The target is a bacterial glyoxalase-like domain protein. Its site is a patch of loops and strands beside a stretch of helix, where hydrophobic side chains lie among charged ones.

Target sequence: MNNKYRYHHLGIPTTIPVDGEKYLPDYKIYHCGYEDSEFGIEWMRYESDCKLPEIVKTIPHVAFEVDNIFDAIKGRKVIIEPNSPSDGVIVAFIEENGAPIELIQTKK

The starting binder is an antibody Fv: VH: QVQLVQSGAEVKKPGSSVKVSCKASGYNFLSGAISWVRQAPGQGLEWIGGIFPDFDLPNYNAKFQGRVTITVDKSTTTAYMELSSLRSEDTAVYFCARRAIGYFSNELDVWGQGTTVTVSS VL: DIQMTQSPSSLSASVGDRVTITCKASQSINIFLAWYQQKPGKAPKFLIYAADSRASGVPDRFSGSGSGTDFTLTISSLQPEDFATYFCQQTLQQPFTFGQGTKLEIK

Co-folded model of the target and the binder:
Amino acid sequence: MNNKYRYHHLGIPTTIPVDGEKYLPDYKIYHCGYEDSEFGIEWMRYESDCKLPEIVKTIPHVAFEVDNIFDAIKGRKVIIEPNSPSDGVIVAFIEENGAPIELIQTKK
Amino acid sequence: QVQLVQSGAEVKKPGSSVKVSCKASGYNFLSGAISWVRQAPGQGLEWIGGIFPDFDLPNYNAKFQGRVTITVDKSTTTAYMELSSLRSEDTAVYFCARRAIGYFSNELDVWGQGTTVTVSS
Amino acid sequence: DIQMTQSPSSLSASVGDRVTITCKASQSINIFLAWYQQKPGKAPKFLIYAADSRASGVPDRFSGSGSGTDFTLTISSLQPEDFATYFCQQTLQQPFTFGQGTKLEIK
Repeated sequence: MNNKYRYHHLGIPTTIPVDGEKYLPDYKIYHCGYEDSEFGIEWMRYESDCKLPEIVKTIPHVAFEVDNIFDAIKGRKVIIEPNSPSDGVIVAFIEENGAPIELIQTKK
Repeated sequence: QVQLVQSGAEVKKPGSSVKVSCKASGYNFLSGAISWVRQAPGQGLEWIGGIFPDFDLPNYNAKFQGRVTITVDKSTTTAYMELSSLRSEDTAVYFCARRAIGYFSNELDVWGQGTTVTVSS
Repeated sequence: DIQMTQSPSSLSASVGDRVTITCKASQSINIFLAWYQQKPGKAPKFLIYAADSRASGVPDRFSGSGSGTDFTLTISSLQPEDFATYFCQQTLQQPFTFGQGTKLEIK
């Protein structure tokens, strides 16, 4: 049961530039660091014209890996339907207790 | 040049099945989701379902659940949509289309030319 | 399912006219709306996403606006190649439903 949701990262929104951030121009997002962070902390800075929902841009999210993203969202309050932001990755966002949860399916 | 090329027109009898193919080229097939949309004569557009090819992971409009199967062949970069238990109201042009890549990108940015399926006795 | 209703069902206009097509959602879809153009016998062509953002290669005479439930596609100066049927689609949640279409005809 606890292997169903495997911790991936904590995403923290910020309005202040973070040293070493990288820009994703297609999404209008600056991000820094969960791959290089022992505890999976990622800082996210969103440009004013980023089209993501406000809850995602303003409240920290915890991300979990799952085996099947459609099973994982079943019966949940879905904020962002499953989509593929990069090769080998499907992501979705649900809302739990007022906060965004990111669900990630990667190709094994 | 991103391109989706579909199989040719089909004439089917009620109760049979049809399988439409959609050959993708000009992009990394594994990175883009494929959707299927149909248009009955003189009617609007109806989303049937889609698939994430790299994961072989389909999803369906509940209206078609149980009658539709969407699959891919990664080696030929081809998606398929099979609709079973055909009825006359399934007569339509069937389109495949690529979902735009990106967060919350569910719009259909490249379309196949369409495949006419006619269901008649 | 989210219902999408377009107005008008059809309209006639002349080259050079400014035309406006509306799309109404049965519940809020925030900005998650796309517009498509379809000519007879052809596949739909992608025009607008996120309510107001033009797809690559789409002329700037096409503009979109709106949020929540009420959305508008505007063509500021109609060209001969713009006579087509236009569809909106909500892109917020599955099933990704379309409006019934607005046919734009030459006057």

Binder residues carry H: for the heavy chain or L: for the light chain, and target residues have no prefix. Numbering is sequential along each chain and follows no antibody scheme. Nothing here rests on a binding measurement; every structure and every effect is predicted.

In the starting model, H:F52 and H:F55 of CDR-H2 cover the surface around I90, while H:Y103 and H:F104 of CDR-H3 lie against L52 and its neighbours. The light chain meets K51, P53 and E81. Each variant is built on and compared with the reference, the best design so far.

For the H:F55W variant, the predicted strength of binding shrinks. H:F55 rests against G88, V89 and I90 on one side and Q105, T106 and K107 on the other. Tryptophan loses Q105 and T106, and nearby H:F52 comes away from S84. The larger ring probably fits poorly between these segments. Phenylalanine stays.

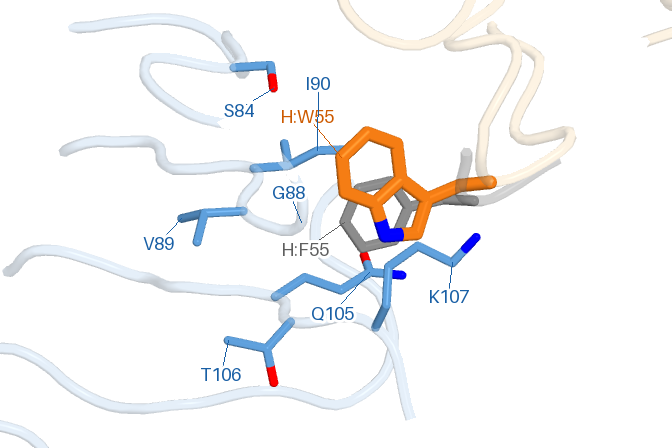
H:F55W is shown with S84, G88 to I90 and Q105 to K107, with the old side chain gray, the new one orange and target residues blue. Throughout, dashed lines are the polar contacts of just the one model drawn; the text counts only contacts that most of the models share.

The variant pairing H:F55I with H:G102Y is classed, by prediction, as affinity-reducing. Isoleucine gives up V89 and T106, and neighbouring H:D54 stops packing against K107, gaining a hydrogen bond to the G88 backbone but approaching the like charge of D87. In CDR-H3, the new tyrosine reaches D26. Losing the flat ring is a plausible cause, though the swaps are not separated here. The reference is unchanged.

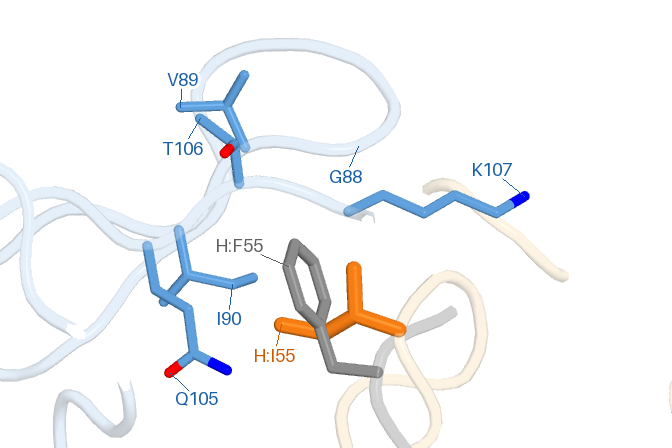
H:F55I is shown with target residues G88 to I90 and Q105 to K107.

When H:S31Y, H:F55S and L:F32S are introduced, the modelled complex is far weaker. No reliable placement of the binder emerges, so the new contacts are unknown. The serines remove the rings that lay against I90 and P53, while tyrosine adds bulk at a CDR-H1 position that only grazed S84 and D87. Any of these could contribute, and none is kept.

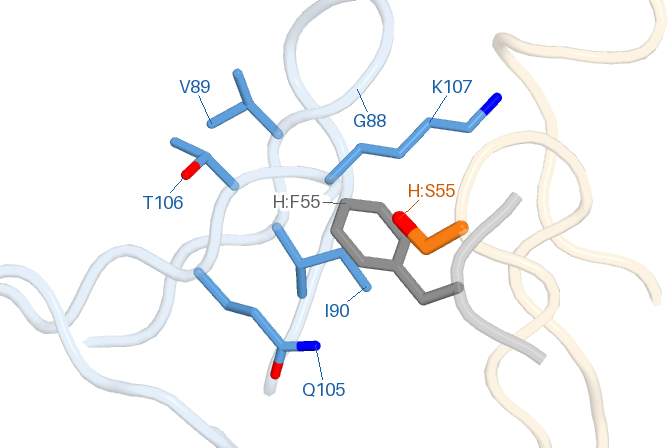
H:F55S is shown beside G88 to I90 and Q105 to K107.

For binding to the target, H:L57D with H:Y103F is predicted to be very harmful, and the pair is dropped. The bound arrangement is again too uncertain to read. In the reference, H:L57 of CDR-H2 leans on F70, and H:Y103 sits among Y27, L52, P85, V91 and F93. Aspartate would put a charge against an aromatic ring, which seems costly, but loss of the tyrosine hydroxyl may also matter.

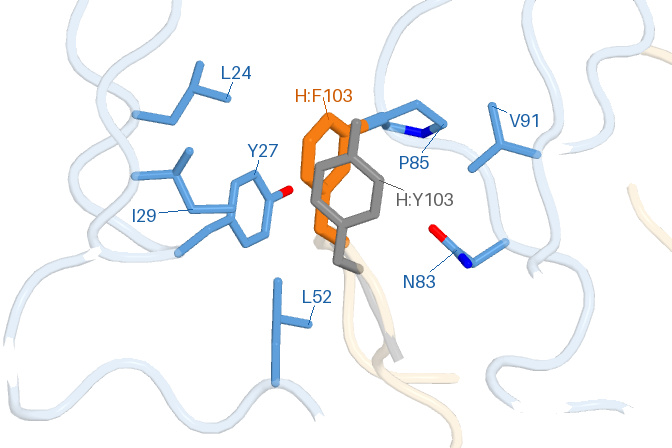
H:Y103F is shown with L24, Y27, I29, L52, N83, P85 and V91.

Introducing H:R99N and H:G102Y into the binder raises its predicted affinity. Both lie in CDR-H3. Asparagine gives up the arginine's hydrogen bond to the P82 backbone and makes no lasting contact, while tyrosine lies against D26, where glycine only skimmed Y27 and N83 to P85. The added surface may help, as may removing a long charged side chain. H:G102Y also appeared in the losing pair with H:F55I, so it does not guarantee a gain. Both swaps enter the reference.

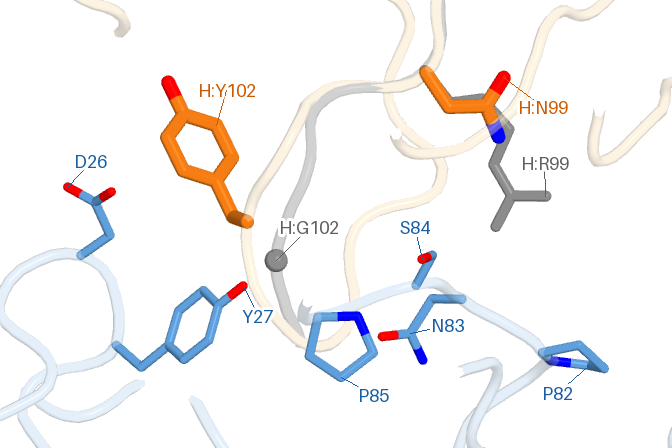
H:G102Y and H:R99N are shown with D26, Y27 and P82 to P85.

For the variant with H:Y103N, L:D52G and L:Q93Y, computed binding strength falls. H:Y103, whose backbone now hydrogen-bonds to Y27, becomes an asparagine that hardly reaches D26 or Y27. Glycine in CDR-L2 removes the salt bridge to K51. The new CDR-L3 tyrosine packs against V78 and bonds to its backbone, apparently too little to repay those losses. The reference stands.

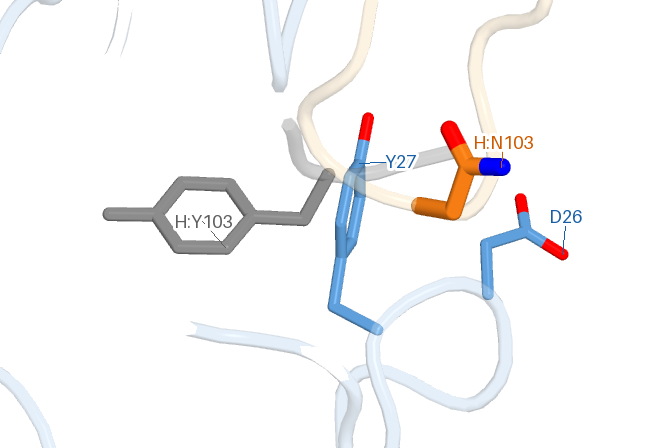
H:Y103N is shown near D26 and Y27, with the old binder laid onto the new pose.

The combination of H:N28V and H:G32H in CDR-H1 is predicted to be affinity-reducing. Valine cannot make the asparagine's hydrogen bond to D87, and histidine finds no stable partner where glycine sat close to S84. Further off, H:Y102 leaves D26 and H:Y103 gains K51. The lost bond or the added bulk could be responsible, and neither swap is retained.

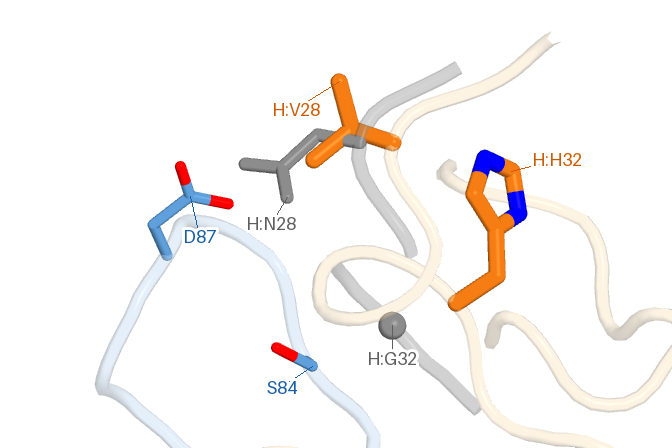
H:N28V and H:G32H are shown with S84 and D87.

When L:L92F is introduced, the predicted complex is tighter. This CDR-L3 position stays peripheral: leucine brushes I79 and E81, and phenylalanine adds only a light touch on V78. The clearer changes are in CDR-H3, where H:Y103 gains K28 and K51, H:F104 gains N83, and H:Y102 loses D26. The ring may act indirectly, by altering how that loop is seated. L:F92 joins the reference.

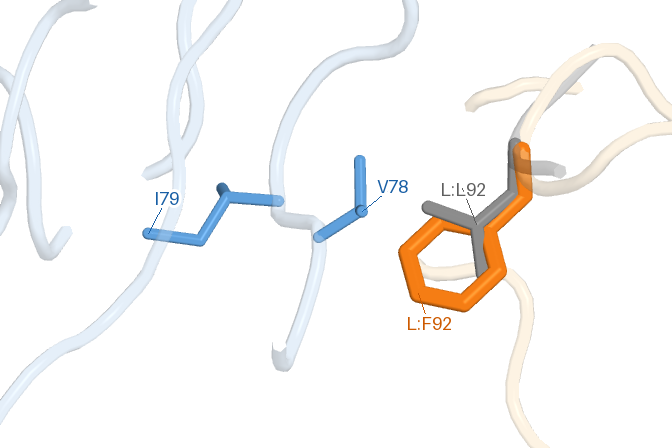
L:L92F is shown with V78 and I79.

For modelled binding, the set H:F52Y, H:N106Y and L:F32L is very harmful. H:Y52 bonds to the P82 backbone but no longer packs against P82 or N83. H:Y106 in CDR-H3 keeps the asparagine's bond to that backbone and adds packing there. Leucine in CDR-L1 loses P53, and H:F104 leaves P85 and V91, although L:Q94 gains a hydrogen bond to E81. The new polar contacts seem a poor trade for the lost ring packing, and the set is dropped.

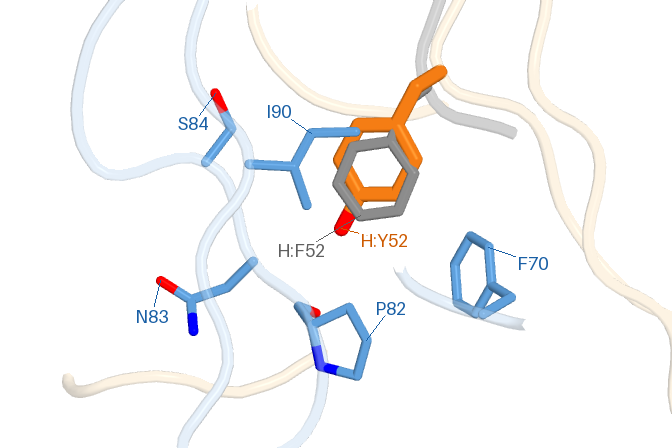
H:F52Y is shown with F70, P82 to S84 and I90.

Introducing H:G32E, H:L57Y and L:D52N sharply lowers predicted affinity. Glutamate, like glycine, only grazes S84. Tyrosine keeps F70 and adds N68, and asparagine reduces the K51 salt bridge to a hydrogen bond. H:S31 loses its bond to D87 and H:F104 loses Y27, while backbone bonds appear at S84 and G88. An unpaired acid and a missing charge pair are both plausible costs, but no swap is isolated. The reference holds.

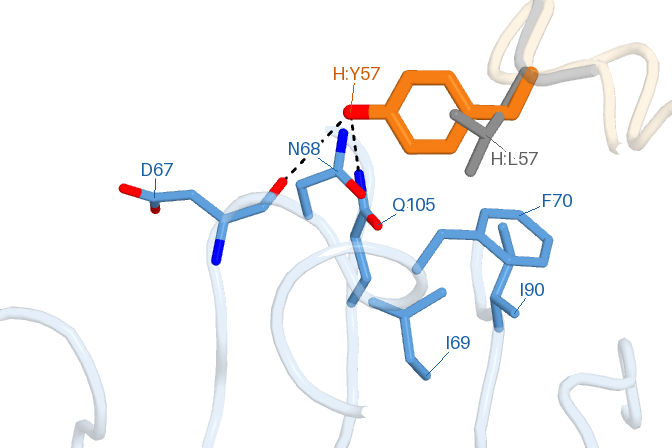
H:L57Y is shown with D67 to F70, I90 and Q105.

For the L:F92V variant, expected binding strength declines. Valine retains only a faint contact with E81. H:Y103 comes away from Y27, K28 and K51, while H:Y102, H:F104 and H:S105 pick up D26, K51 and N83 respectively. With both leucine and valine ranking below phenylalanine, a large ring here appears to support the placement of CDR-H3. L:F92 stays.

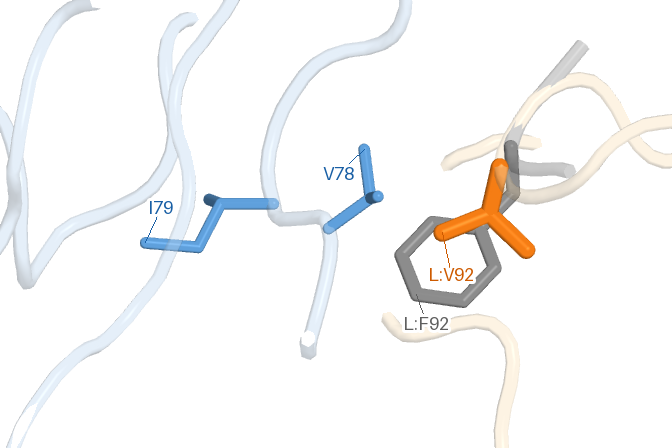
L:F92V is shown with V78 and I79.

The variant carrying H:N106T, L:N30V and L:Q94Y is classed as affinity-reducing in the model. Threonine loses the hydrogen bond to the P82 backbone, and valine in CDR-L1 loses a slight contact with P53. Tyrosine in CDR-L3 preserves the E81 contacts, packs against F70 and P82, and bonds to the P82 backbone itself. The contacts do not readily explain the decline, unless the H:N106 bond is especially valuable. None of these swaps is carried forward.

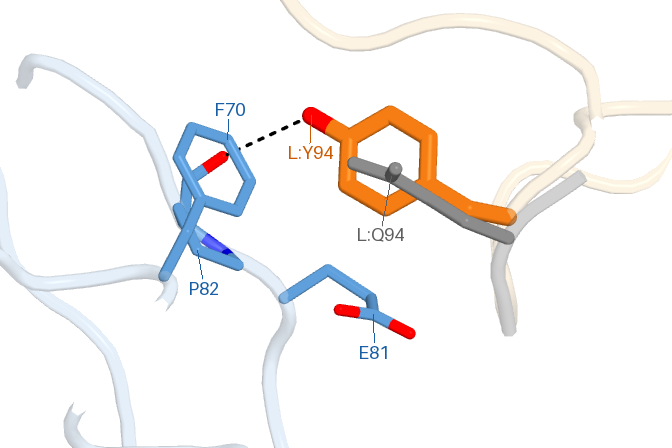
L:Q94Y is shown with F70, E81 and P82.

When H:F52I and H:F104N are introduced, the computed complex is far weaker, and its geometry cannot be trusted. In the reference, H:F52 spans F70, P82 to S84 and I90, while H:F104 sits among Y27, L52, I80, N83, P85 and V91. Replacing both rings, one with a small polar group, probably strips out much of the hydrophobic centre of the interface. Both phenylalanines remain.

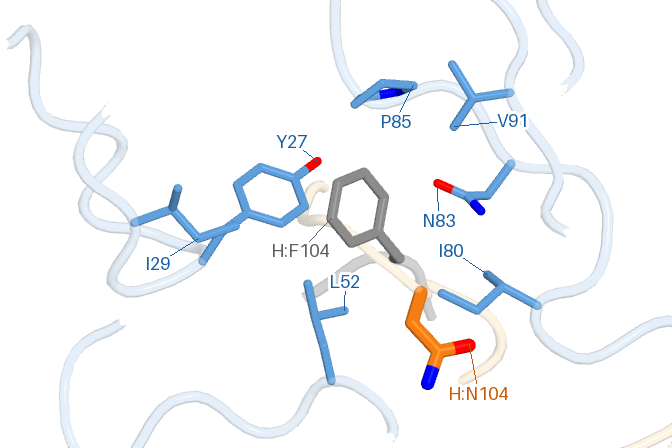
H:F104N is shown with Y27, I29, L52, I80, N83, P85 and V91.

For binding to the target, H:F55Y is predicted to be harmful. Tyrosine keeps most of the phenylalanine's packing and hydrogen-bonds to the backbone of G88 and V89. However, it no longer packs against G88, and H:Y103 loses Y27 and K28 as H:Y102 regains D26. The new bonds may not repay the cost of taking a hydroxyl out of water. The reference keeps H:F55.

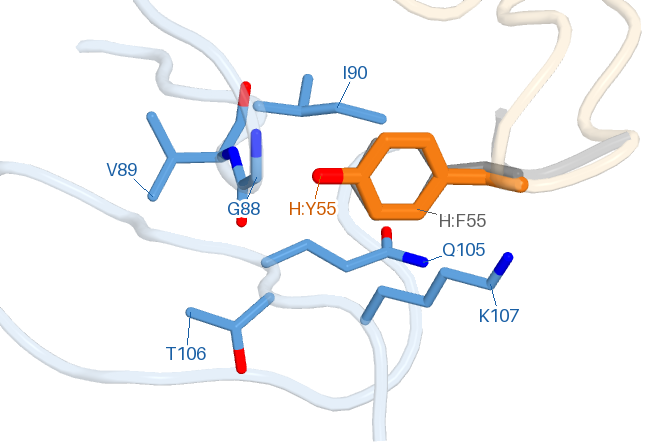
H:F55Y is shown with G88 to I90 and Q105 to K107.

Introducing H:Y103F alone leaves predicted affinity about the same. Tyrosine lies against D26, Y27, K28 and K51, whereas phenylalanine merely brushes Y27, so those contacts seem to contribute little. This casts suspicion on H:L57D in the earlier pair, although H:Y103 sat differently in that reference. With no gain, tyrosine is retained.

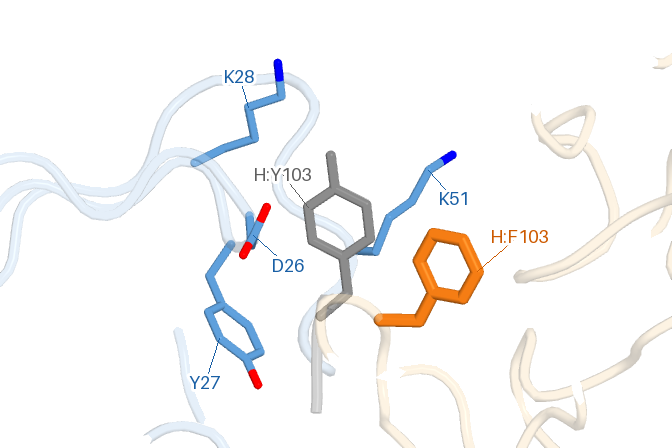
H:Y103F is shown with D26, Y27, K28 and K51.

For the variant with H:S105R, L:I31A and L:Q94L, the predicted strength of binding grows. Where serine in CDR-H3 scarcely reached N83, arginine lies along D26 and Y27 and forms a salt bridge with D26. Alanine in CDR-L1 still meets K51, and leucine preserves both the packing and the main-chain hydrogen bond to E81. H:S31 gains S86 and shifts its bond to the D87 backbone, the H:G32 backbone bonds to S84, and H:Y103 loses Y27 and K28. The salt bridge is an appealing explanation, but the credit belongs to the set, which enters the reference.

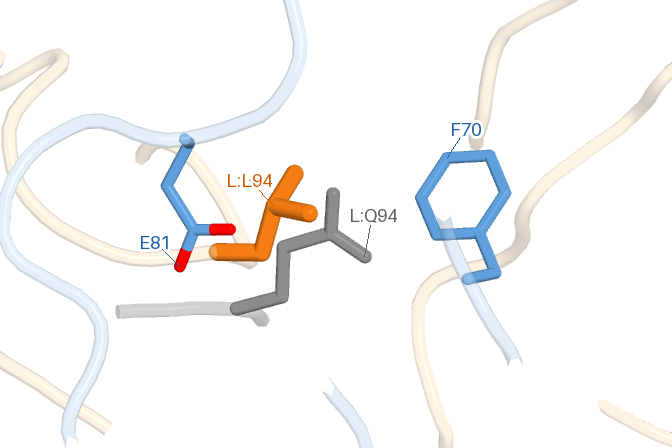
L:Q94L is shown with F70 and E81.

The best design overall carries H:R99N, H:G102Y, H:S105R, L:I31A, L:L92F and L:Q94L. It is predicted to bind far better than the start, and its interface is modelled with confidence.

Final sequence: VH: QVQLVQSGAEVKKPGSSVKVSCKASGYNFLSGAISWVRQAPGQGLEWIGGIFPDFDLPNYNAKFQGRVTITVDKSTTTAYMELSSLRSEDTAVYFCARNAIYYFRNELDVWGQGTTVTVSS VL: DIQMTQSPSSLSASVGDRVTITCKASQSINAFLAWYQQKPGKAPKFLIYAADSRASGVPDRFSGSGSGTDFTLTISSLQPEDFATYFCQQTFQLPFTFGQGTKLEIK

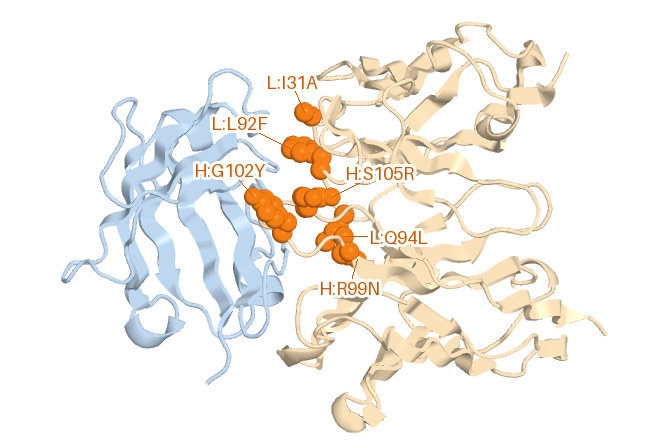
The whole final complex is shown with the target pale blue, the binder pale orange and the side chains that differ from the start as orange spheres.

The predictions favor a binder built around three phenylalanines: H:F52 against F70, P82 and I90, H:F55 between V89 and T106, and H:F104 among Y27, I29, L52, I80 and F93. The evidence is firmest at H:F55, where tryptophan and tyrosine each fall short on their own; the other two were changed only in combinations. Phenylalanine is also preferred at L:F92, despite little direct contact.

Around that centre, the favored designs pair charges, with H:R105 at D26, L:D52 at K51 and H:D54 at K107. They keep asparagine hydrogen bonds from H:N28 to D87 and from H:N106 to the P82 backbone, along with nonpolar cover from H:L57 on F70 and L:F32 on P53. They also combine a short H:N99 with an aromatic H:Y102. These preferences rest on grouped swaps or on modelled contacts alone, so they are less certain.

The predictions argue against replacing the central rings with small or polar side chains and, more tentatively, against adding bulk at H:G32, placing an acid against F70 or removing the charge that faces K51. Extra contacts alone are a poor guide on this target, since several variants gain them and still lose predicted affinity.